Engineer: A lone histidine sits on a helix at the binding site of this Streptomyces LPXTG-site transpeptidase, a sortase family protein.

The target is: MSLRHLDRLRPGDRLVLATREATYTYVVDQVLPRTSARDGGVLKPVPRSDVRAGYGYRTAGYYLTLTTCTPAYTSTYRLVVWGKLRSTTPR

The starting 83-residue minibinder is: MEVALDADEDDGDDIVTVYANIPEFIDENDSLFVFIRLIMRDGGTQYLAIRFQRTDDGIDPIRYEFATEEEYEKALAEWEAAR

Computed backbone of the complex, before any changes:
């Protein structure tokens, strides 16, 4: 199910989050197709893979991290999508 | 107010973990909804919502998927009306 949503994302795609206060638009910047489920660095405020060299960031910023298990019914690997905040629109 | 949420569960389920600094207030029922559109440049759009509910063990994410924009917008409007 979720794999259909995240595995189709490519850099440049938009991730639009509507909350009670505002609409946040992120643009997909990096996709990490597979990393260890124990790769805690992908979820840090400045996300950076502890396992896959060259994936992540070294600069403070407003990031959105979306993850899902891959393949289904295992907890071995994760797909990670990172977006950067492009805009905020009050609602 | 900002919410940074990470919830990852057992294998075999398609679990979406969302981590972002979102300035939101968790209401008196200790839940937060985020309505999400994934907009691919090839014209496809996918619709989901995630409800985050505070529990004694942390924050529990519940994912909802919508087949159409109409269903998504209806759910979003109902959520806005419910406070």
């Amino acid at each position: 199910m979720s794999l259909r949503h995240l595995d189709r994302l490519r850099p440049g795609d938009r991730l639009v989050l509507a909350t009670r206060e505002a609409t946040y638009t992120y643009v997909v910047d990096q996709v990490l197709p597979r990393t260890s489920a124990r790769d805690g660095g992908v979820l840090k405020p400045v996300p950076r893979s502890d396992v896959r060299a060259g994936y992540g960031y070294r600069t403070a910023g407003y990031y959105l991290t979306l993850t899902t298990c891959t393949p289904a019914y295992t907890s071995t690997y994760r797909l990670v999508v990172w977006g950067k905040l492009r805009s905020t629109t009050p609602r | 107010m900002e919410v940074a949420l990470d919830a990852d569960e057992d294998d075999g389920d398609d679990i979406v973990t969302v981590y972002a600094n979102i300035p939101e207030f968790i209401d008196e029922n200790d839940s937060l909804f985020v309505f999400i559109r994934l907009i691919m440049r090839d014209g496809g759009t996918q619709y989901l919502a995630i409800r985050f509910q505070r529990t004694d063990d942390g924050i529990d994410p519940i994912r909802y998927e919508f087949a159409t924009e109409e269903e998504y917008e209806k759910a979003l409007a109902e959520w806005e009306a419910a406070r």

Analyst: Every structure and outcome here is computed, and none is measured in an assay. The binder's first strand pairs with target Thr65 and Thr67, and its second with target Arg14, Val16 and Ala18. Each candidate is built on, and compared with, the best design so far: the reference.

Engineer: What does F35Q do in the second strand?

Analyst: It underperforms badly in silico. Binder Phe35 pairs its backbone with target Ala18, while glutamine leaves no reliable pose. A polar side chain may suit this strand poorly.

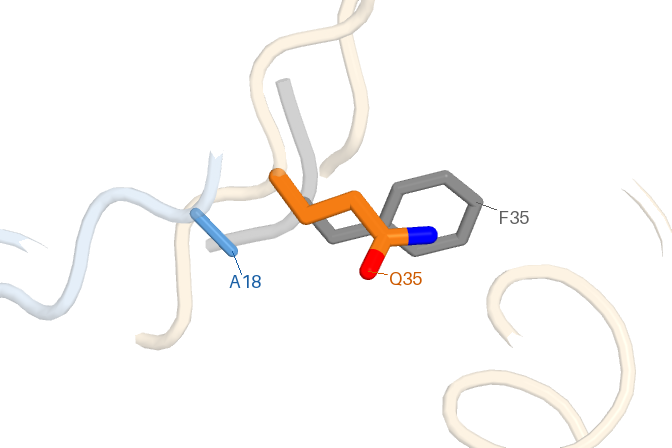
F35Q beside target Ala18, with the old side chain gray, the new one orange and the target blue. Only one of the repeated predictions is pictured each time, with dashes for its possible hydrogen bonds; the text counts only contacts that most of the models share.

Engineer: And G43D, in the third strand?

Analyst: It outperforms in silico and becomes the reference. Glycine has no steady contact, whereas aspartate lies against target Arg8 and forms a salt bridge. That charge pairing probably explains the gain.

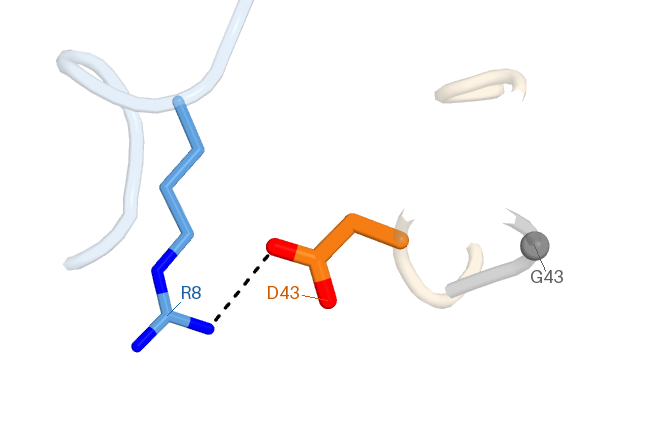
G43D with target Arg8, the old binder laid onto the new pose.

Engineer: What about D14T/Q46M/L76R/E80V, spanning a loop, the third strand and the helix?

Analyst: This candidate underperforms by a wide margin. Binder Val80 cannot keep glutamate's salt bridge to target Arg91, and binder Trp79 loses a backbone hydrogen bond to target Arg20. Both losses may matter, but no swap is isolated.

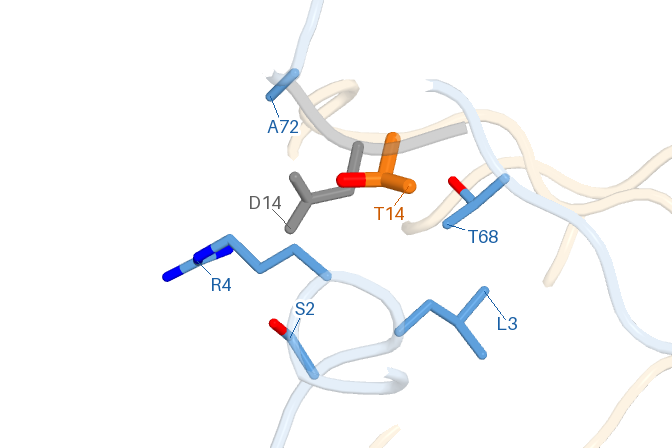
D14T with target Ser2, Leu3, Arg4, Thr68 and Ala72.

Engineer: How does E2Y/F33H/V34S/I39M fare, mostly in the second strand?

Analyst: It heavily underperforms, with no trustworthy pose. Binder Val34 rests against target Leu17 and Thr19, so a small, polar serine plausibly removes useful packing.

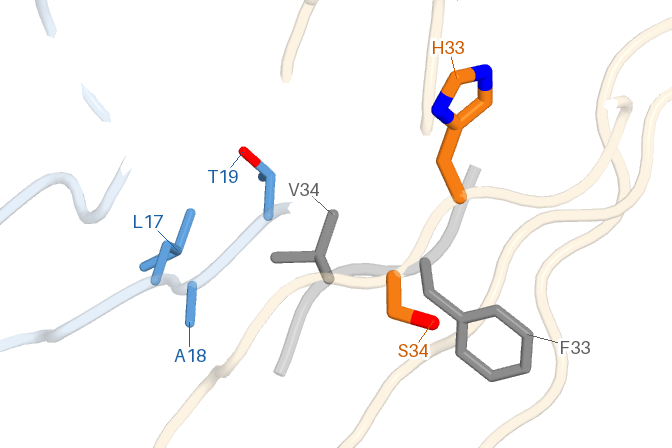
V34S and F33H laid onto the earlier pose, near target Leu17, Ala18 and Thr19.

Engineer: And A7Y/D14W/Y19I/W79E, across loops, the first strand and the helix?

Analyst: That underperforms in silico. The new loop aromatics reach target Ser2 and Thr68, and binder Ile19 preserves strand pairing. Binder Glu79 trades tryptophan's packing on target Thr19 and Arg20 for a salt bridge to that arginine, perhaps a poor exchange.

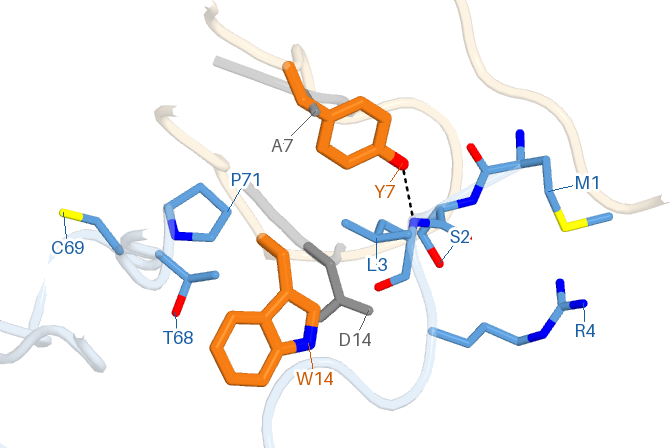
D14W and A7Y near target Met1, Ser2 and Thr68.

Engineer: What happens with T17Q in the first strand?

Analyst: It comes out about level, so the reference stays. Both residues pair backbones with target Thr67, and glutamine's extra hydrogen bond there brings no evident benefit.

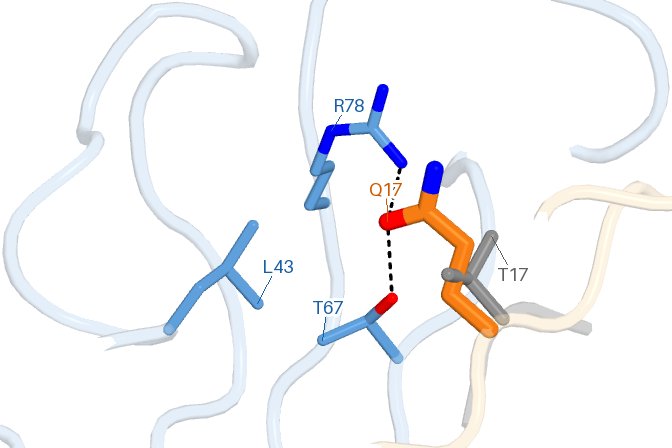
T17Q with target Leu43, Thr67 and Arg78.

Engineer: What of V18G/E24D/M40A/Q46S, in three strands and a loop?

Analyst: It underperforms severely, and the pose shifts. Binder Gly18 only grazes target Leu66, binder Asp24 loses the hydrogen bonds to target Thr19 and Tyr24, and binder Ala40 gives up target Arg8, Leu9 and Asp13. The shorter side chains seem to lack reach.

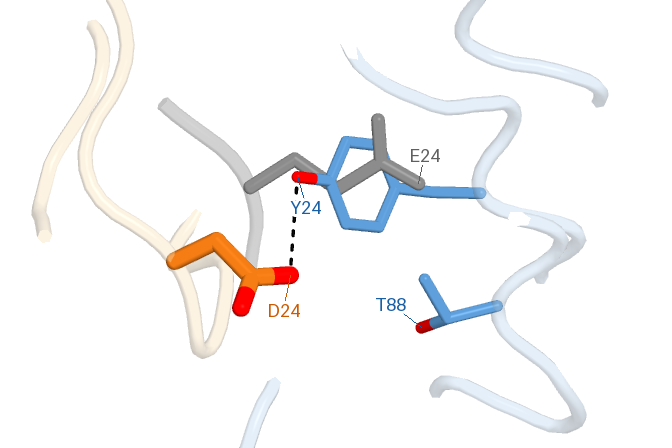
E24D with target Tyr24 and Thr88, the old binder laid onto the new pose.

Engineer: And A7P/F35M/I39E/R63Q, in a loop and the second and fourth strands?

Analyst: This set outperforms in silico, and all four swaps carry forward. Binder Glu39 keeps isoleucine's backbone pairing and packing with target Arg14 while adding a salt bridge, and binder Met35 stays paired with target Ala18. Binder Asn21 also gains contacts with target Gly61 and Tyr62. The salt bridge is a plausible contributor, though it is not isolated.

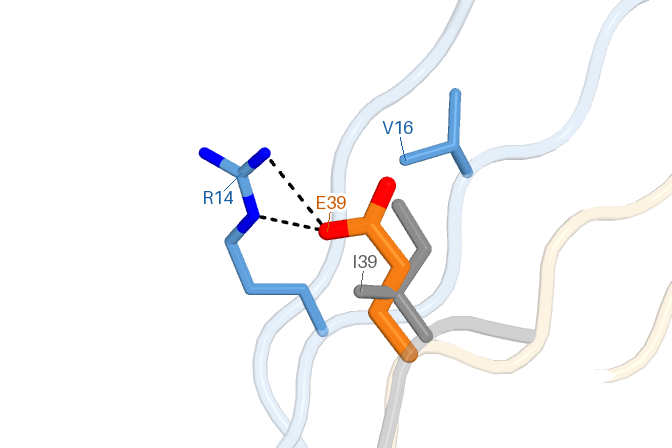
I39E with target Arg14 and Val16.

Engineer: How about N21V/V34Y/Q46D/W79E?

Analyst: It greatly underperforms, and no dependable pose emerges. Valine lacks the amide of the binder's loop residue Asn21, tyrosine may crowd target Leu17, and glutamate replaces a broadly packed ring. Any of these could contribute.

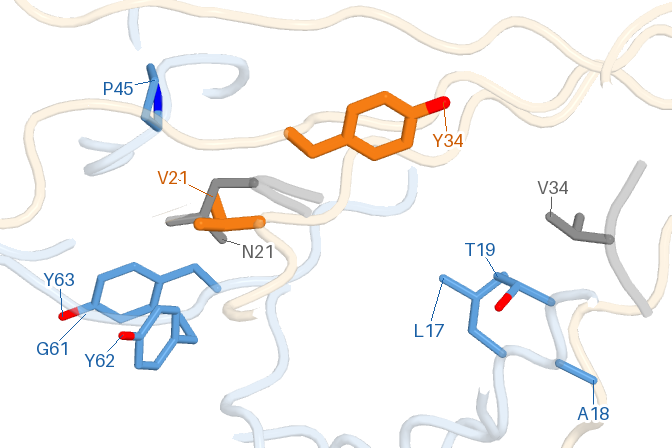
N21V and V34Y near target Leu17, Gly61 and Tyr62.

Engineer: What does M35V do alone?

Analyst: It underperforms sharply in silico. Valine keeps the backbone pairing with target Ala18 and adds packing there, while binder Arg83 loses a hydrogen bond to target Arg91. These contacts hardly explain so large a drop.

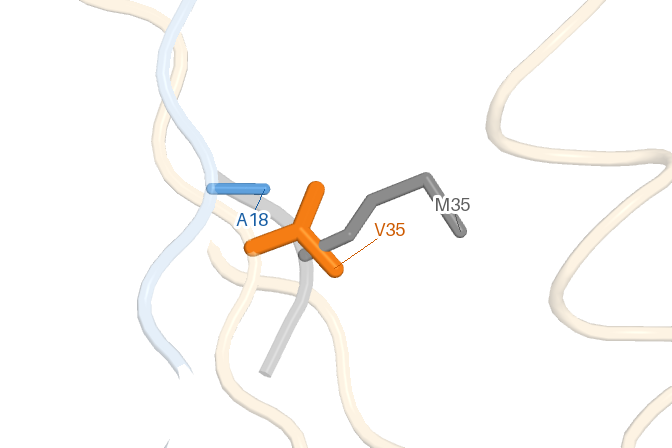
M35V beside target Ala18.

Engineer: And D14P/L48F/L76E/R83Q, in loops, the third strand and the helix?

Analyst: The candidate underperforms. Binder Pro14 loses aspartate's packing against target Ser2 and Leu3, although binder Phe48 picks up that leucine. At the binder's tail, Gln83 contacts target Arg20 but lets go of target Arg91.

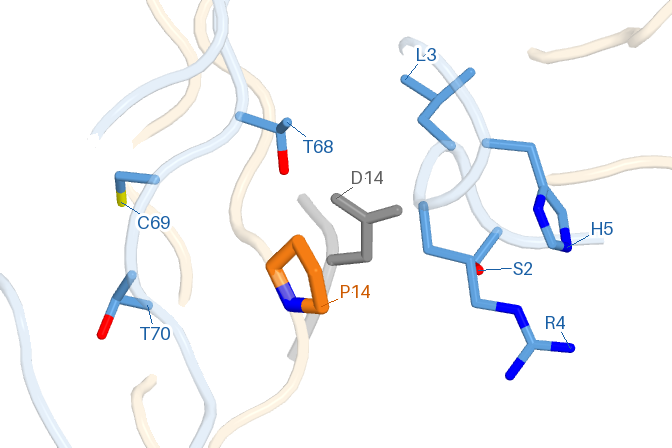
D14P near target Ser2, Leu3 and Thr68.

Engineer: What about E39D/D43T/Q46Y/E65V, all in strands?

Analyst: In silico, it underperforms by a long way. The salt bridges to target Arg14 and Arg8 vanish, as does binder Glu65's hydrogen bond to target His5. Binder Asp39 keeps the charge but is apparently too short, and binder Thr43 is neutral.

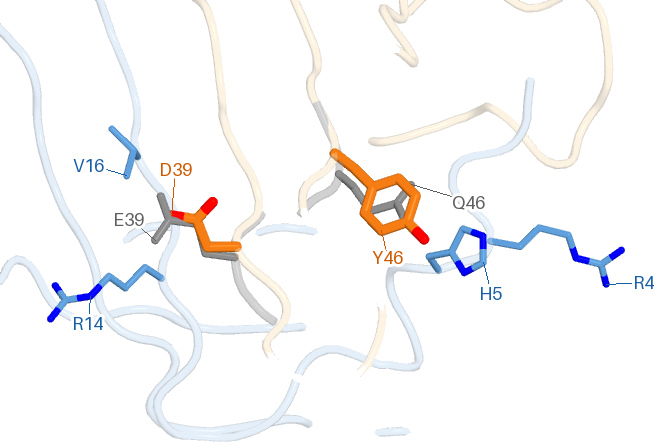
E39D and Q46Y with target Arg4, His5, Arg14 and Val16.

Engineer: And E24R/D43E/E65L/W79R?

Analyst: It underperforms drastically, without a credible pose. All four swaps alter interface residues. Binder Arg79 would put positive charge where tryptophan lies against target Arg20 and Arg91, so repulsion is one possible cause.

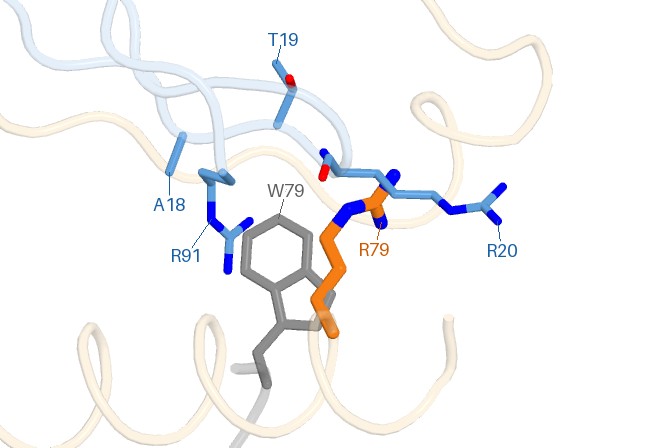
W79R laid onto the earlier pose, near target Ala18, Thr19, Arg20 and Arg91.

Engineer: How does W79F fare alone?

Analyst: It underperforms by a large margin. Tryptophan spans target Ala18, Thr19, Arg20 and Arg91, but phenylalanine retains only target Arg20. In this background, the smaller ring appears to cover too little.

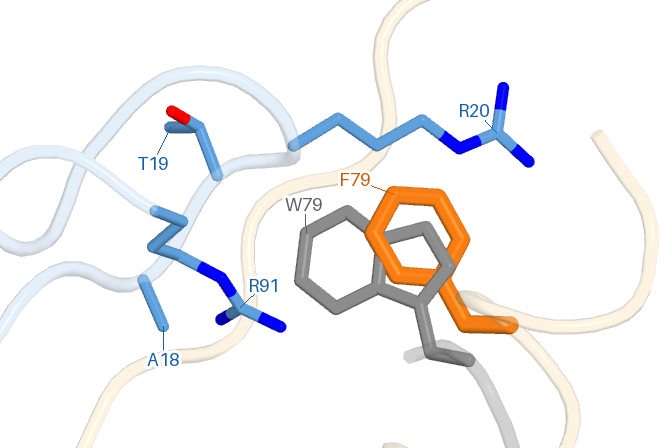
W79F with target Ala18, Thr19, Arg20 and Arg91.

Engineer: What of D14E/L48Q/E65P/L76P?

Analyst: This one heavily underperforms in silico. Binder Gln48 reaches target Leu3, but binder Pro65 loses target His5. Proline cannot donate a backbone hydrogen bond, so it may disturb both the fourth strand and the helix.

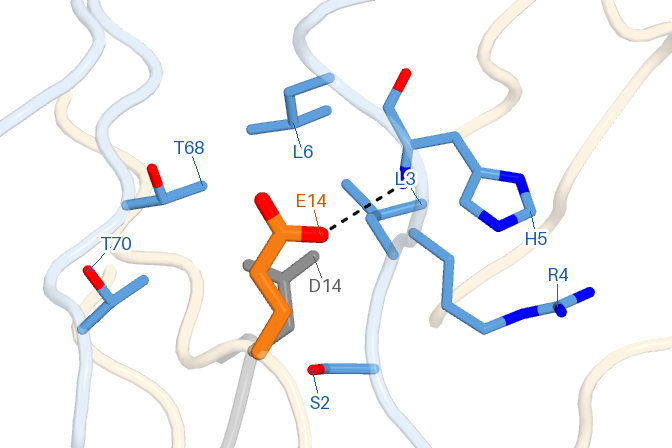
D14E near target Ser2, Leu3, His5 and Thr68.

Engineer: And D14T/F33V/E39S/R83K?

Analyst: It underperforms severely, and its placement is uncertain. Serine cannot reproduce binder Glu39's salt bridge to target Arg14, though the other swaps may share the blame.

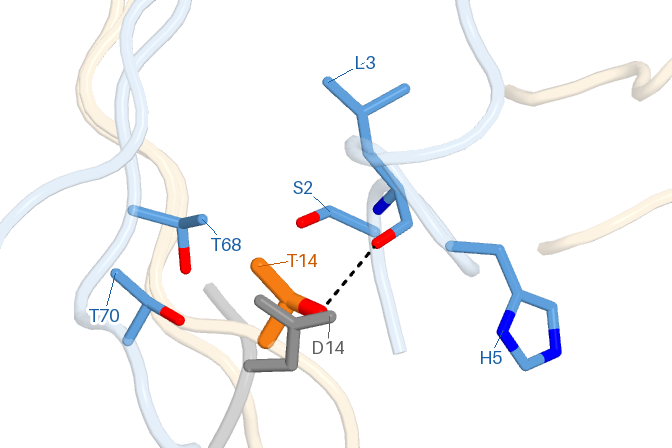
D14T near target Ser2, Leu3, His5, Thr68 and Thr70.

Engineer: What about M35V/R41A/F66W/W79F, across two strands, a loop and the helix?

Analyst: It outperforms in silico and becomes the reference. On the binder's fourth strand, Trp66 lies against target His5 and Leu6, where phenylalanine has no steady contact. Binder Ala41 loses a salt bridge to target Asp13 but keeps the backbone hydrogen bond. Binder Val35 touches target Ala18, and binder Phe79 now covers tryptophan's whole patch. Since M35V and W79F each do badly alone, their effects evidently depend on context. The new tryptophan may compensate, but no candidate isolates it.

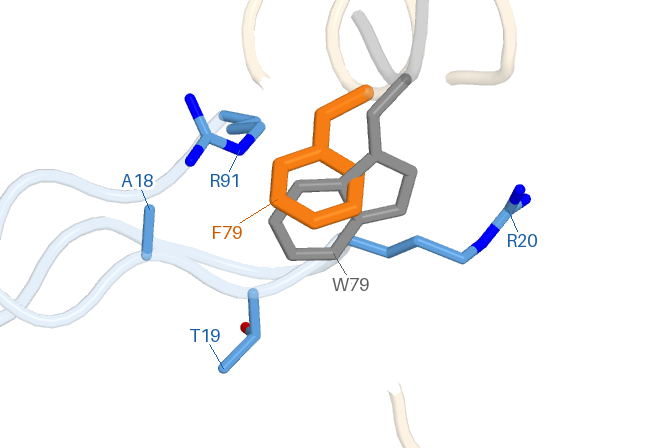
W79F with target Ala18, Thr19, Arg20 and Arg91, the old binder laid onto the new pose.

Engineer: Which design is best overall?

Analyst: That one, which far outperforms the start in silico and carries A7P/F35V/I39E/R41A/G43D/R63Q/F66W/W79F.

Its sequence is: MEVALDPDEDDGDDIVTVYANIPEFIDENDSLFVVIRLEMADDGTQYLAIRFQRTDDGIDPIQYEWATEEEYEKALAEFEAAR

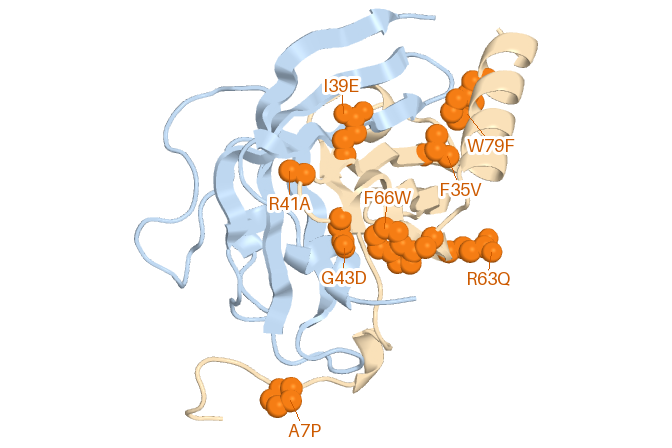
The final complex, with the target pale blue, the binder pale orange and side chains that differ from the start as orange spheres.

Engineer: So what does this target want from a binder?

Analyst: The predictions favor two strands paired with the target's backbone, with hydrophobic binder Val18, Val34, Ile36, Leu38 and Met40 against the target's leucines. They favor acids that reach its arginines: binder Asp43 to target Arg8 has the cleanest support, while binder Glu39 and Glu80 meet target Arg14 and Arg91. The best model also uses binder Glu24 to hydrogen bond with target Thr19 and Tyr24, a large aromatic at binder position 66 against target His5, and another aromatic at 79 against target Arg20.

They disfavor combinations that shorten contacting side chains, remove those acids, put charge at binder position 79 or insert prolines into a strand and the helix. Binder position 35 seems to prefer a hydrophobic residue, but there and at 79, even conservative swaps need judging alongside the rest of the design.